# Antibody substitutions against Pleckstrin homology-like domain family A member 2

The target, from *Xenopus tropicalis*: MSVCGGAPPPAILKEGDLEKRSDSFLQLWKKRRCVLTADGLHLYSDARKRGKAKVLRFDSLAKLECVEWKGERVYFTLVTLGGQEIDFRCRERSRWNAEITLALVGFQNRRAVRELRERKEHQARDNGERLRSWGP

The starting antibody Fv, each chain numbered sequentially: VH: EVQLVQSGAEVKKPGESLKISCKGSGYAFTDYYLGWVRQMPGKGLEWMGIIDPGDSDTRYSPSFQGQVTISADKSITTAYLQWSSLKASDTAMYYCARFHGPGSGDAFDLWGQGTLVTVSS VL: DIVMTQTPLSSPVTLGQPASISCRSSQSQNPEYSDNSVSWLQQRPGQPPRLLIYEDSNRFSGVPDRFSGSGAGTDFTLKISRVEAEDVGVYYCMQPTSYGLTFGGGTKVEIK

In silico complex, binder last:
């Protein structure tokens, strides 16, 4: 660890209840207390956030798909880089799908800008002689 | 107080019908799945099925599909387990239990006291 | 069918000594994200079951801290750090599976 005392906790972008579909054949919808941060979605089993959260990190997610609107409910899917589909539903007015999408796109944009900068810095070092000969 | 209260013990003969009940109180009944679990004398726990009381969506264990009927009446916060024709092998303790309650994840967090059903000639 | 296998079948324990109960799931795959949904129940003699541990390692409200759960994948463990007389009973693991909600066969804890 290069930092002293660890990183501060990420700011909470949204907190509330969100239903997640079970991995089982029964496909039960189960309510989870969820905390959205800039780095992922944290899922607790309890509104008091007792116990260990399970974390869907944005660096492990490929996309969010909005599958359908049905009555007052919105159904959407988080797709992992490995292709696993994780289904959620919420009330339309909660805007969970929109808020998660915004956070995920924000994360992906920040990562893409960082990677582009790092590539240009690597190329500049590799071409150091030619870049210096170019300057006034 | 949050509780599940089941109907009393039953003594029945083979071929008779039976409907036992599980009344939930102290919590939002339609917010949680409710399951039924069988425990035969001296044996372990067997999941029979589960219901969403809000829309009556019901799922059965393959071992119990077609053997029992699970239902709910949300207006009186009550779930039911029903046999059309009892067999001696139905003699057991039957529990209802709430699934995925507050602070419990994918677990049965609240249990009824049990209903003993005895089926004998 | 998915089977949850508990060992030992019976665990006689001296008061104040630890007990350890194992549960193995025949469900072989963990997806990239897993619910890790094993729970542990206690059934004291003549009583209904009660929840001790949920989601592998989280202690349910009101459960003493001498109870702890651990495990991942297919292997899960319930530990009682110092067994008390009130801990006598049968302990069950439970997991959601492809075919429903599956209980282990149970482990009887008794004082010797």
């Amino acid at each position: 660890m290069s930092v002293c005392g660890g990183a501060p906790p990420p700011a909470i972008l949204k907190e509330g209840d969100l239903e997640k579909r079970s991995d089982s054949f029964l496909q039960l919808w189960k309510k989870r207390r969820c905390v959205l941060t800039a780095d992922g979605l944290h899922l607790y089993s309890d509104a008091r956030k007792r116990g260990k959260a399970k974390v869907l990190r944005f660096d492990s997610l490929a996309k969010l798909e909005c599958v359908e609107w049905k009555g007052e409910r919105v159904y959407f899917t988080l797709v992992t880089l490995g292709g696993q589909e994780i289904d959620f539903r919420c009330r339309e007015r909660s805007r969970w799908n929109a808020e998660i999408t915004l956070a995920l796109v924000g994360f992906q944009n920040r990562r893409a800008v960082r990677e582009l900068r790092e590539r240009k810095e690597h190329q500049a070092r590799d071409n150091g002689e030619r870049l210096r000969s170019w300057g006034p | 107080e949050v509780q599940l209260v089941q109907s009393g013990a039953e003594v029945k003969k083979p071929g008779e019908s039976l409907k036992i009940s599980c009344k939930g109180s102290g919590y939002a009944f339609t917010d949680y799945y409710l399951g039924w679990v069988r425990q035969m004398p001296g044996k372990g726990l067997e999941w029979m099925g589960i219901i969403d009381p809000g829309d009556s969506d019901t799922r059965y264990s393959p071992s119990f599909q077609g053997q029992v009927t699970i239902s709910a009446d949300k207006s009186i916060t009550t779930a039911y387990l029903q046999w059309s024709s009892l067999k001696a092998s139905d003699t057991a303790m039957y529990y209802c239990a709430r699934f995925h309650g507050p602070g419990s994840g994918d677990a049965f967090d609240l249990w009824g006291q049990g209903t003993l059903v005895t089926v004998s000639s | 069918d998915i089977v949850m296998t508990q060992t030992p079948l019976s665990s006689p324990v001296t008061l104040g000594q630890p007990a350890s109960i194992s549960c193995r799931s025949s469900q072989s795959q963990n997806p990239e994200y897993s619910d890790n949904s094993v729970s542990w129940l206690q059934q004291r003699p003549g009583q209904p079951p009660r929840l001790l541990i949920y989601e592998d390692s989280n202690r349910f409200s009101g459960v003493p801290d001498r109870f702890s759960g651990s495990g991942a994948g297919t292997d899960f463990t319930l530990k009682i750090s110092r067994v008390e007389a009130e801990d006598v009973g049968v302990y069950y693991c439970m997991q959601p599976t492809s075919y429903g909600l599956t209980f282990g066969g149970g482990t009887k804890v008794e004082i010797k």

All structures and binding changes here are computed predictions, not laboratory measurements.

## Aromatic and acidic contacts

True or false: tryptophan in place of heavy-chain Tyr33, phenylalanine in place of light-chain Tyr33 and lysine in place of light-chain Ser98 would boost affinity?

True, predicted affinity rises, and this candidate becomes the reference. In CDR-H1, Trp33 keeps target Leu28 and adds Leu26, but loses a hydrogen bond to Trp29. In CDR-L1, Phe33 adds target Leu43 and Val55, while CDR-L3's Lys98 only grazes the target. Broader hydrophobic packing may explain the gain, though no substitution is isolated.

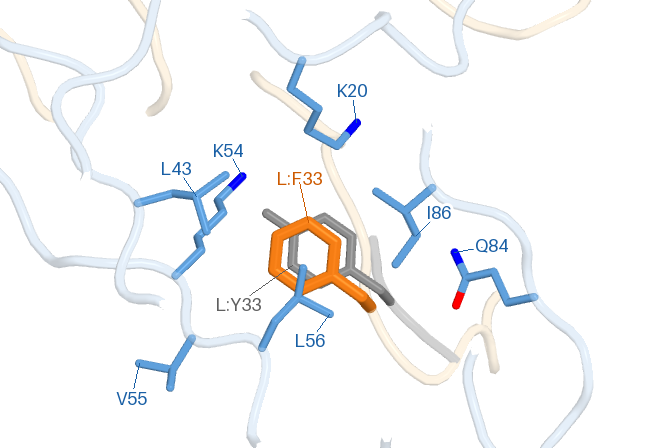
Phenylalanine (orange) in place of light-chain Tyr33 (gray), with target residues including Leu43, Val55 and Ile86 (blue). Throughout, dashed lines are the polar contacts of just the one model drawn; the discussion ignores those that don't recur across predictions.

True or false: with tyrosines in place of light-chain Asp35 and Glu55, and leucine in place of light-chain Gly100, the antibody binds less tightly?

True, far less tightly in the prediction. Asp35 (CDR-L1) had salt bridges to target Lys20, Lys30 and Arg32, and Glu55 (CDR-L2) to Lys30. Losing these charge pairs probably hurts, but the candidate cannot be placed reliably.

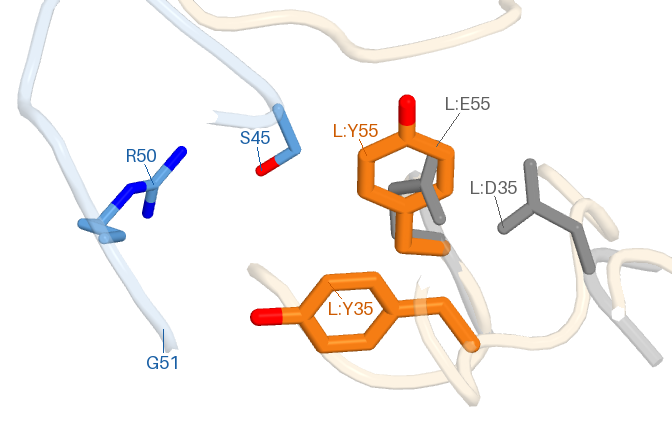
Tyrosines in place of light-chain Asp35 and Glu55, overlaid near target Ser45, Arg50 and Gly51.

Might leucine in place of heavy-chain Phe99 make a weaker binder?

Yes, a weaker binder is predicted. The CDR-H3 ring spans target Leu26 and Leu28, whereas leucine reaches only Leu26. With nothing else changed, the lost packing seems to go uncompensated.

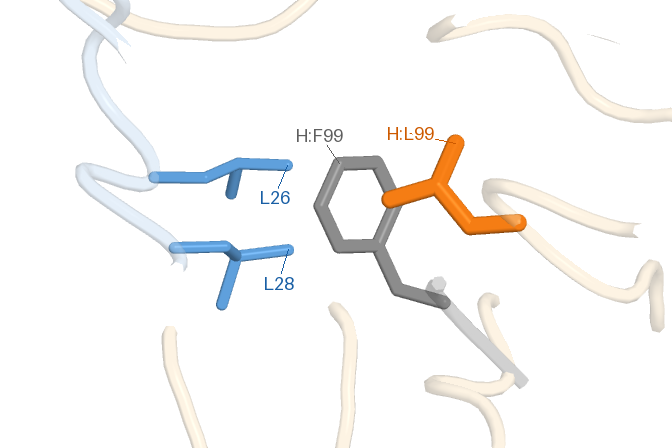
Leucine in place of heavy-chain Phe99, with target Leu26 and Leu28.

With phenylalanine in place of heavy-chain His100, tyrosine in place of light-chain Glu32 and histidine in place of light-chain Lys98, would binding suffer?

No, it is expected to hold steady, and the reference stays. Phe100 (CDR-H3) adds packing against target Trp29, and His98 hydrogen-bonds to target Asp23. Tyr32 (CDR-L1) gives up hydrogen bonds to target Thr80, Gly82 and Gln84, so gains and losses may cancel.

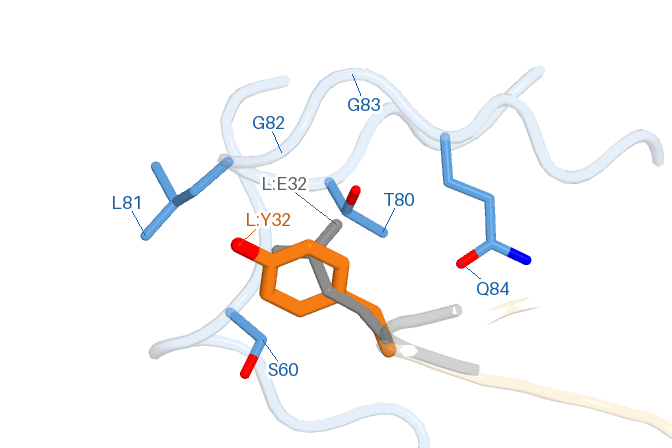
Tyrosine in place of light-chain Glu32, with target Thr80, Gly82 and Gln84.

True or false: tyrosines in place of light-chain Phe33 and Glu55, with serine in place of light-chain Asp35, would boost affinity?

False; predicted affinity falls sharply. The antibody docks differently, with Tyr33 against target Ser24 and neither Ser35 nor Tyr55 making lasting contact. Removing the acids that face the target's basic residues is again the likely cause.

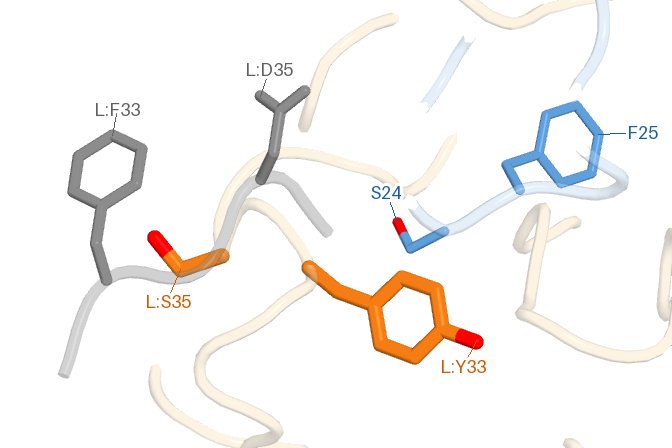
Tyrosine and serine in place of light-chain Phe33 and Asp35, overlaid near target Ser24 and Phe25.

## The target's hydrophobic loop and nearby strands

True or false: tyrosine in place of heavy-chain Trp33, glycine in place of heavy-chain His100 and aspartate in place of light-chain Asn30 loosen binding?

False; modelled binding is roughly equal, and none is kept. In a shifted pose, Tyr33 regains its hydrogen bond to target Trp29, perhaps offsetting the loss of His100's packing against target Leu28 and Lys30. CDR-L1 position 30 has no stable contact either way.

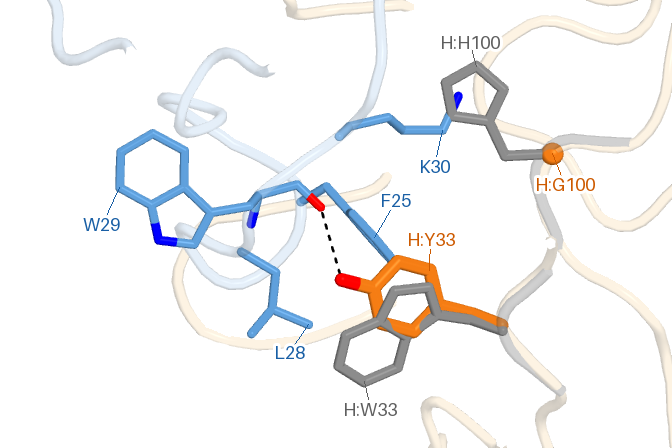
Tyrosine and glycine in place of heavy-chain Trp33 and His100, overlaid near target Leu28, Trp29 and Lys30.

Does valine in place of light-chain Leu101 make a weaker binder?

Not weaker; it is predicted to be stronger, and becomes the reference. Both side chains rest against target Phe25 from CDR-L3, so the local contacts do not explain the gain. Elsewhere, light-chain Asp35 adds a hydrogen bond to target Asp23's backbone.

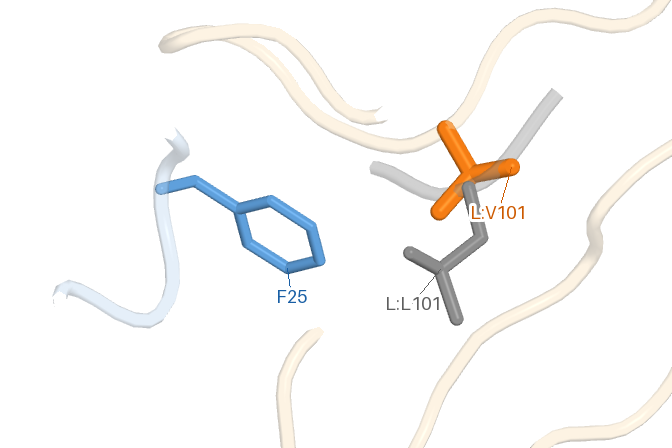
Valine in place of light-chain Leu101, with target Phe25.

With tyrosine in place of light-chain Phe33, would binding suffer?

No, computed binding holds steady, and Phe33 stays. Tyrosine loses target Leu43 and Val55 but keeps Lys20, Lys54, Leu56 and Ile86. Either ring apparently suits this patch.

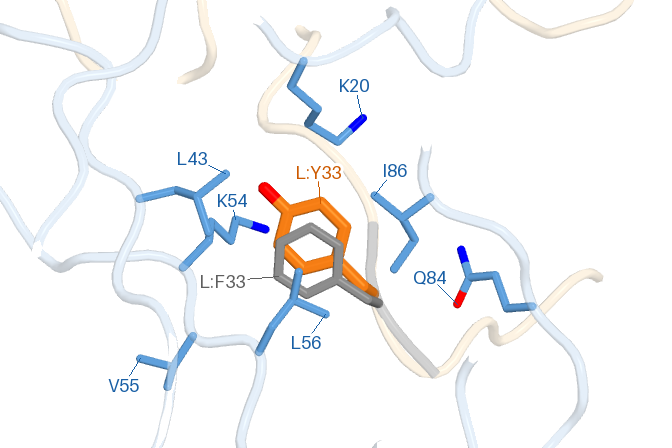
Tyrosine in place of light-chain Phe33, with target Lys54, Leu56 and Ile86.

True or false: serine in place of heavy-chain Gly101 would boost affinity?

False; predicted affinity goes down. This CDR-H3 position gains a hydrogen bond to target Lys30, but the pose shifts. Heavy-chain Trp47 and Arg59 leave target Phe25, and heavy-chain Ile50 leaves target Leu26, which may outweigh the new bond in this setting.

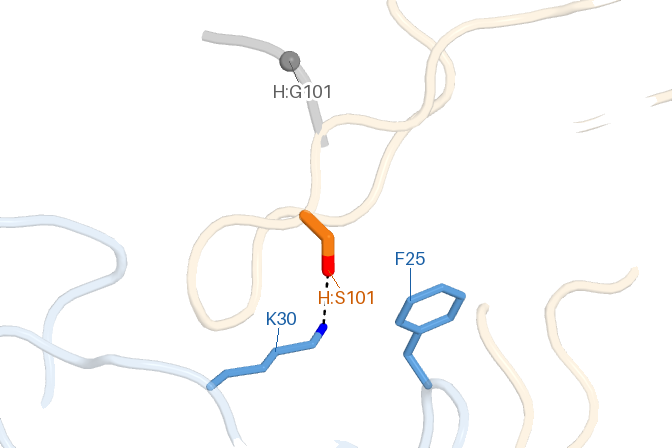
Serine in place of heavy-chain Gly101, overlaid near target Phe25 and Lys30.

## The light-chain loops and their heavy-chain neighbours

True or false: proline, tyrosine and valine in place of light-chain Glu55, Thr97 and Lys98, respectively, loosen binding?

True, predicted binding is far weaker, with no dependable arrangement. Glu55 had salt bridges to target Lys30 and Arg32, and Thr97 (CDR-L3) a backbone hydrogen bond to target Phe25. Lost charge, proline's rigidity or tyrosine's bulk could each contribute.

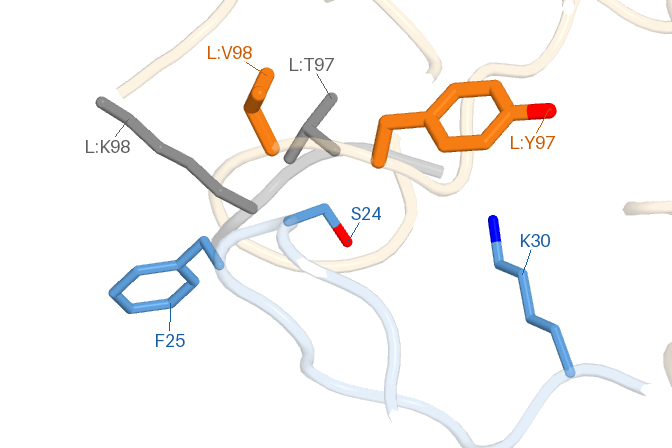
Tyrosine and valine in place of light-chain Thr97 and Lys98, overlaid near target Ser24, Phe25 and Lys30.

Might glutamate, tyrosine, leucine and serine in place of light-chain Gln29, Phe33, Asn36 and Lys98 make a weaker binder?

Not weaker, just equivalent in the prediction, so the reference stands. In CDR-L1, Leu36 trades asparagine's hydrogen bond to target Lys54 for packing against Asp23 and Ser24. Tyr33 keeps most of the ring's contacts, while Glu29 and Ser98 remain peripheral.

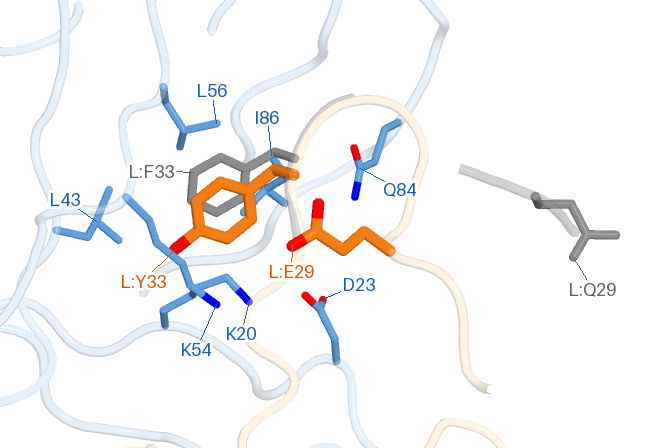
Tyrosine and glutamate in place of light-chain Phe33 and Gln29, with target Lys20, Lys54 and Ile86.

With isoleucine and valine in place of heavy-chain Trp33 and Phe99, and glutamines in place of light-chain Ser34 and Asp35, would binding suffer?

Yes, modelled binding suffers badly, and no trustworthy complex emerges. The rings over target Leu26 and Leu28 disappear along with Asp35's charge, and either loss could be responsible.

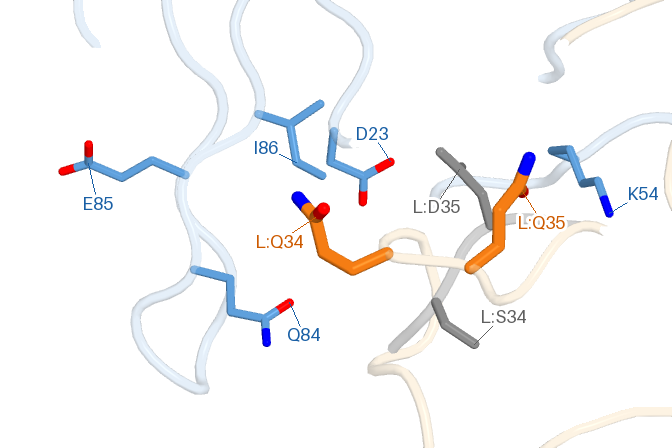
Glutamines in place of light-chain Ser34 and Asp35, overlaid near target Asp23, Lys54 and Gln84.

## CDR-H3, CDR-L3 and the rim

True or false: leucine and serine in place of heavy-chain Phe99 and Gly101, with alanine and leucine in place of light-chain Val38 and Pro96, would boost affinity?

True, predicted affinity goes up, and all four enter the reference. In CDR-L3, proline touched only target Ser24, whereas Leu96 also reaches Phe25 and Leu26. Leu99 and Ser101 merely brush the target, and Ala38 (CDR-L1) makes no lasting contact, but the CDR-H3 backbone gains hydrogen bonds to target Lys30, Arg32 and Ser45. Both heavy-chain substitutions were unfavorable alone, so context matters. Leu96 may replace packing that Phe99 supplied.

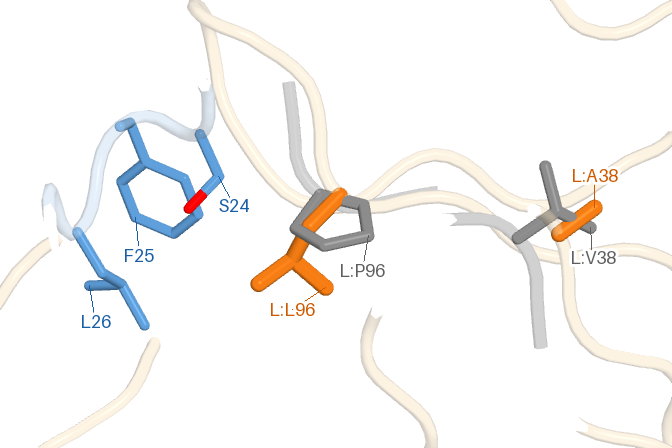
Leucine and alanine in place of light-chain Pro96 and Val38, with target Ser24, Phe25 and Leu26.

True or false: with phenylalanine in place of heavy-chain Ser104, the antibody binds less tightly?

False; predicted binding is roughly equal, and serine stays. The ring finds no steady partner, and CDR-H3 loses backbone hydrogen bonds to target Lys30, Arg32 and Ser45. New contacts, including light-chain Asn30 with target Gln84, may compensate.

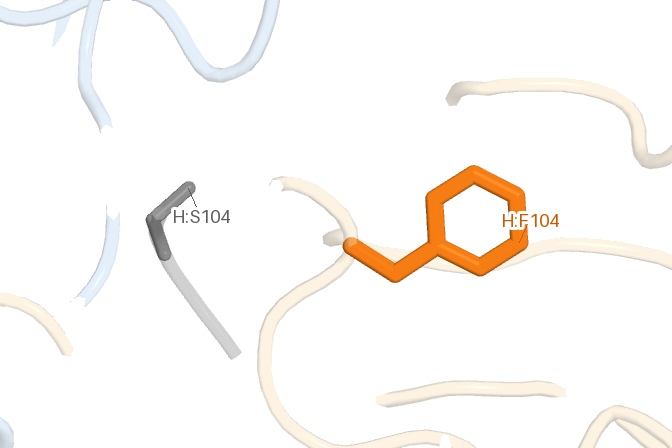
Phenylalanine in place of heavy-chain Ser104, with the old binder overlaid on the new pose.

Might tyrosine in place of heavy-chain Asp52, with leucine and serine in place of light-chain Asn36 and Asn58, make a weaker binder?

Not weaker, just equivalent as modelled, and none is kept. Positions 52 (CDR-H2) and 58 (CDR-L2) have little or no contact before or after. Leu36 keeps its backbone bond to target Lys54 and adds Asp23 and Ser24, perhaps balancing lost CDR-H3 hydrogen bonds.

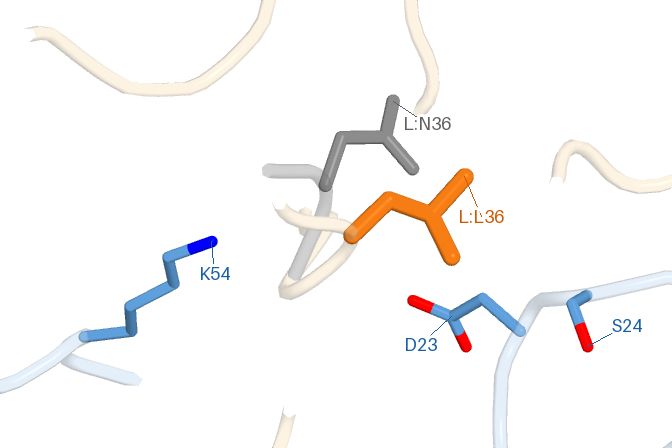
Leucine in place of light-chain Asn36, with target Asp23, Ser24 and Lys54.

## The whole interface

The best design carries heavy-chain Trp33, Leu99 and Ser101 with light-chain Phe33, Ala38, Leu96, Lys98 and Val101. It is predicted to bind far better than the start, with moderate confidence in its interface.

Its sequence: VH: EVQLVQSGAEVKKPGESLKISCKGSGYAFTDYWLGWVRQMPGKGLEWMGIIDPGDSDTRYSPSFQGQVTISADKSITTAYLQWSSLKASDTAMYYCARLHSPGSGDAFDLWGQGTLVTVSS VL: DIVMTQTPLSSPVTLGQPASISCRSSQSQNPEFSDNSASWLQQRPGQPPRLLIYEDSNRFSGVPDRFSGSGAGTDFTLKISRVEAEDVGVYYCMQLTKYGVTFGGGTKVEIK

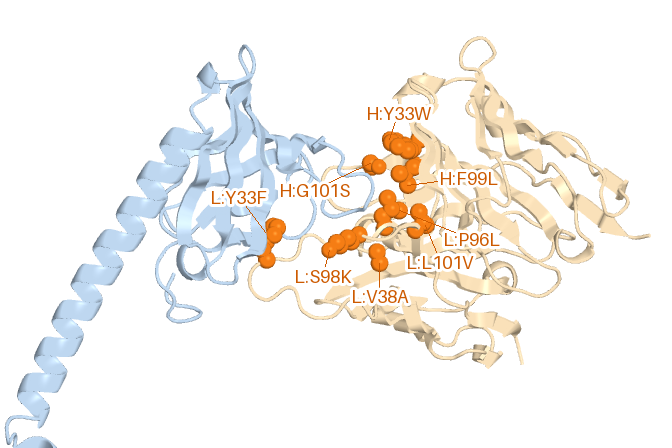
The final complex, with the target pale blue, the antibody pale orange and substituted side chains as orange spheres.

What does this target want from a binder?

The predictions favor hydrophobic cover for target Phe25 and Leu26, supplied by heavy-chain Trp33, Trp47 and Ile50 and light-chain Leu96 and Val101. An aromatic ring at light-chain position 33, phenylalanine or tyrosine, suits the patch around target Leu56 and Ile86. Target Lys20, Lys30 and Arg32 favor acidic partners, here light-chain Asp35 and heavy-chain Asp106, supported by CDR-H3 backbone hydrogen bonds.

The predictions argue against removing light-chain Asp35 or Glu55: every candidate lacking either fares far worse, although always alongside other substitutions. They also disfavor heavy-chain Leu99 or Ser101 introduced alone, and show no benefit from aromatic rings at heavy-chain positions 52 and 104.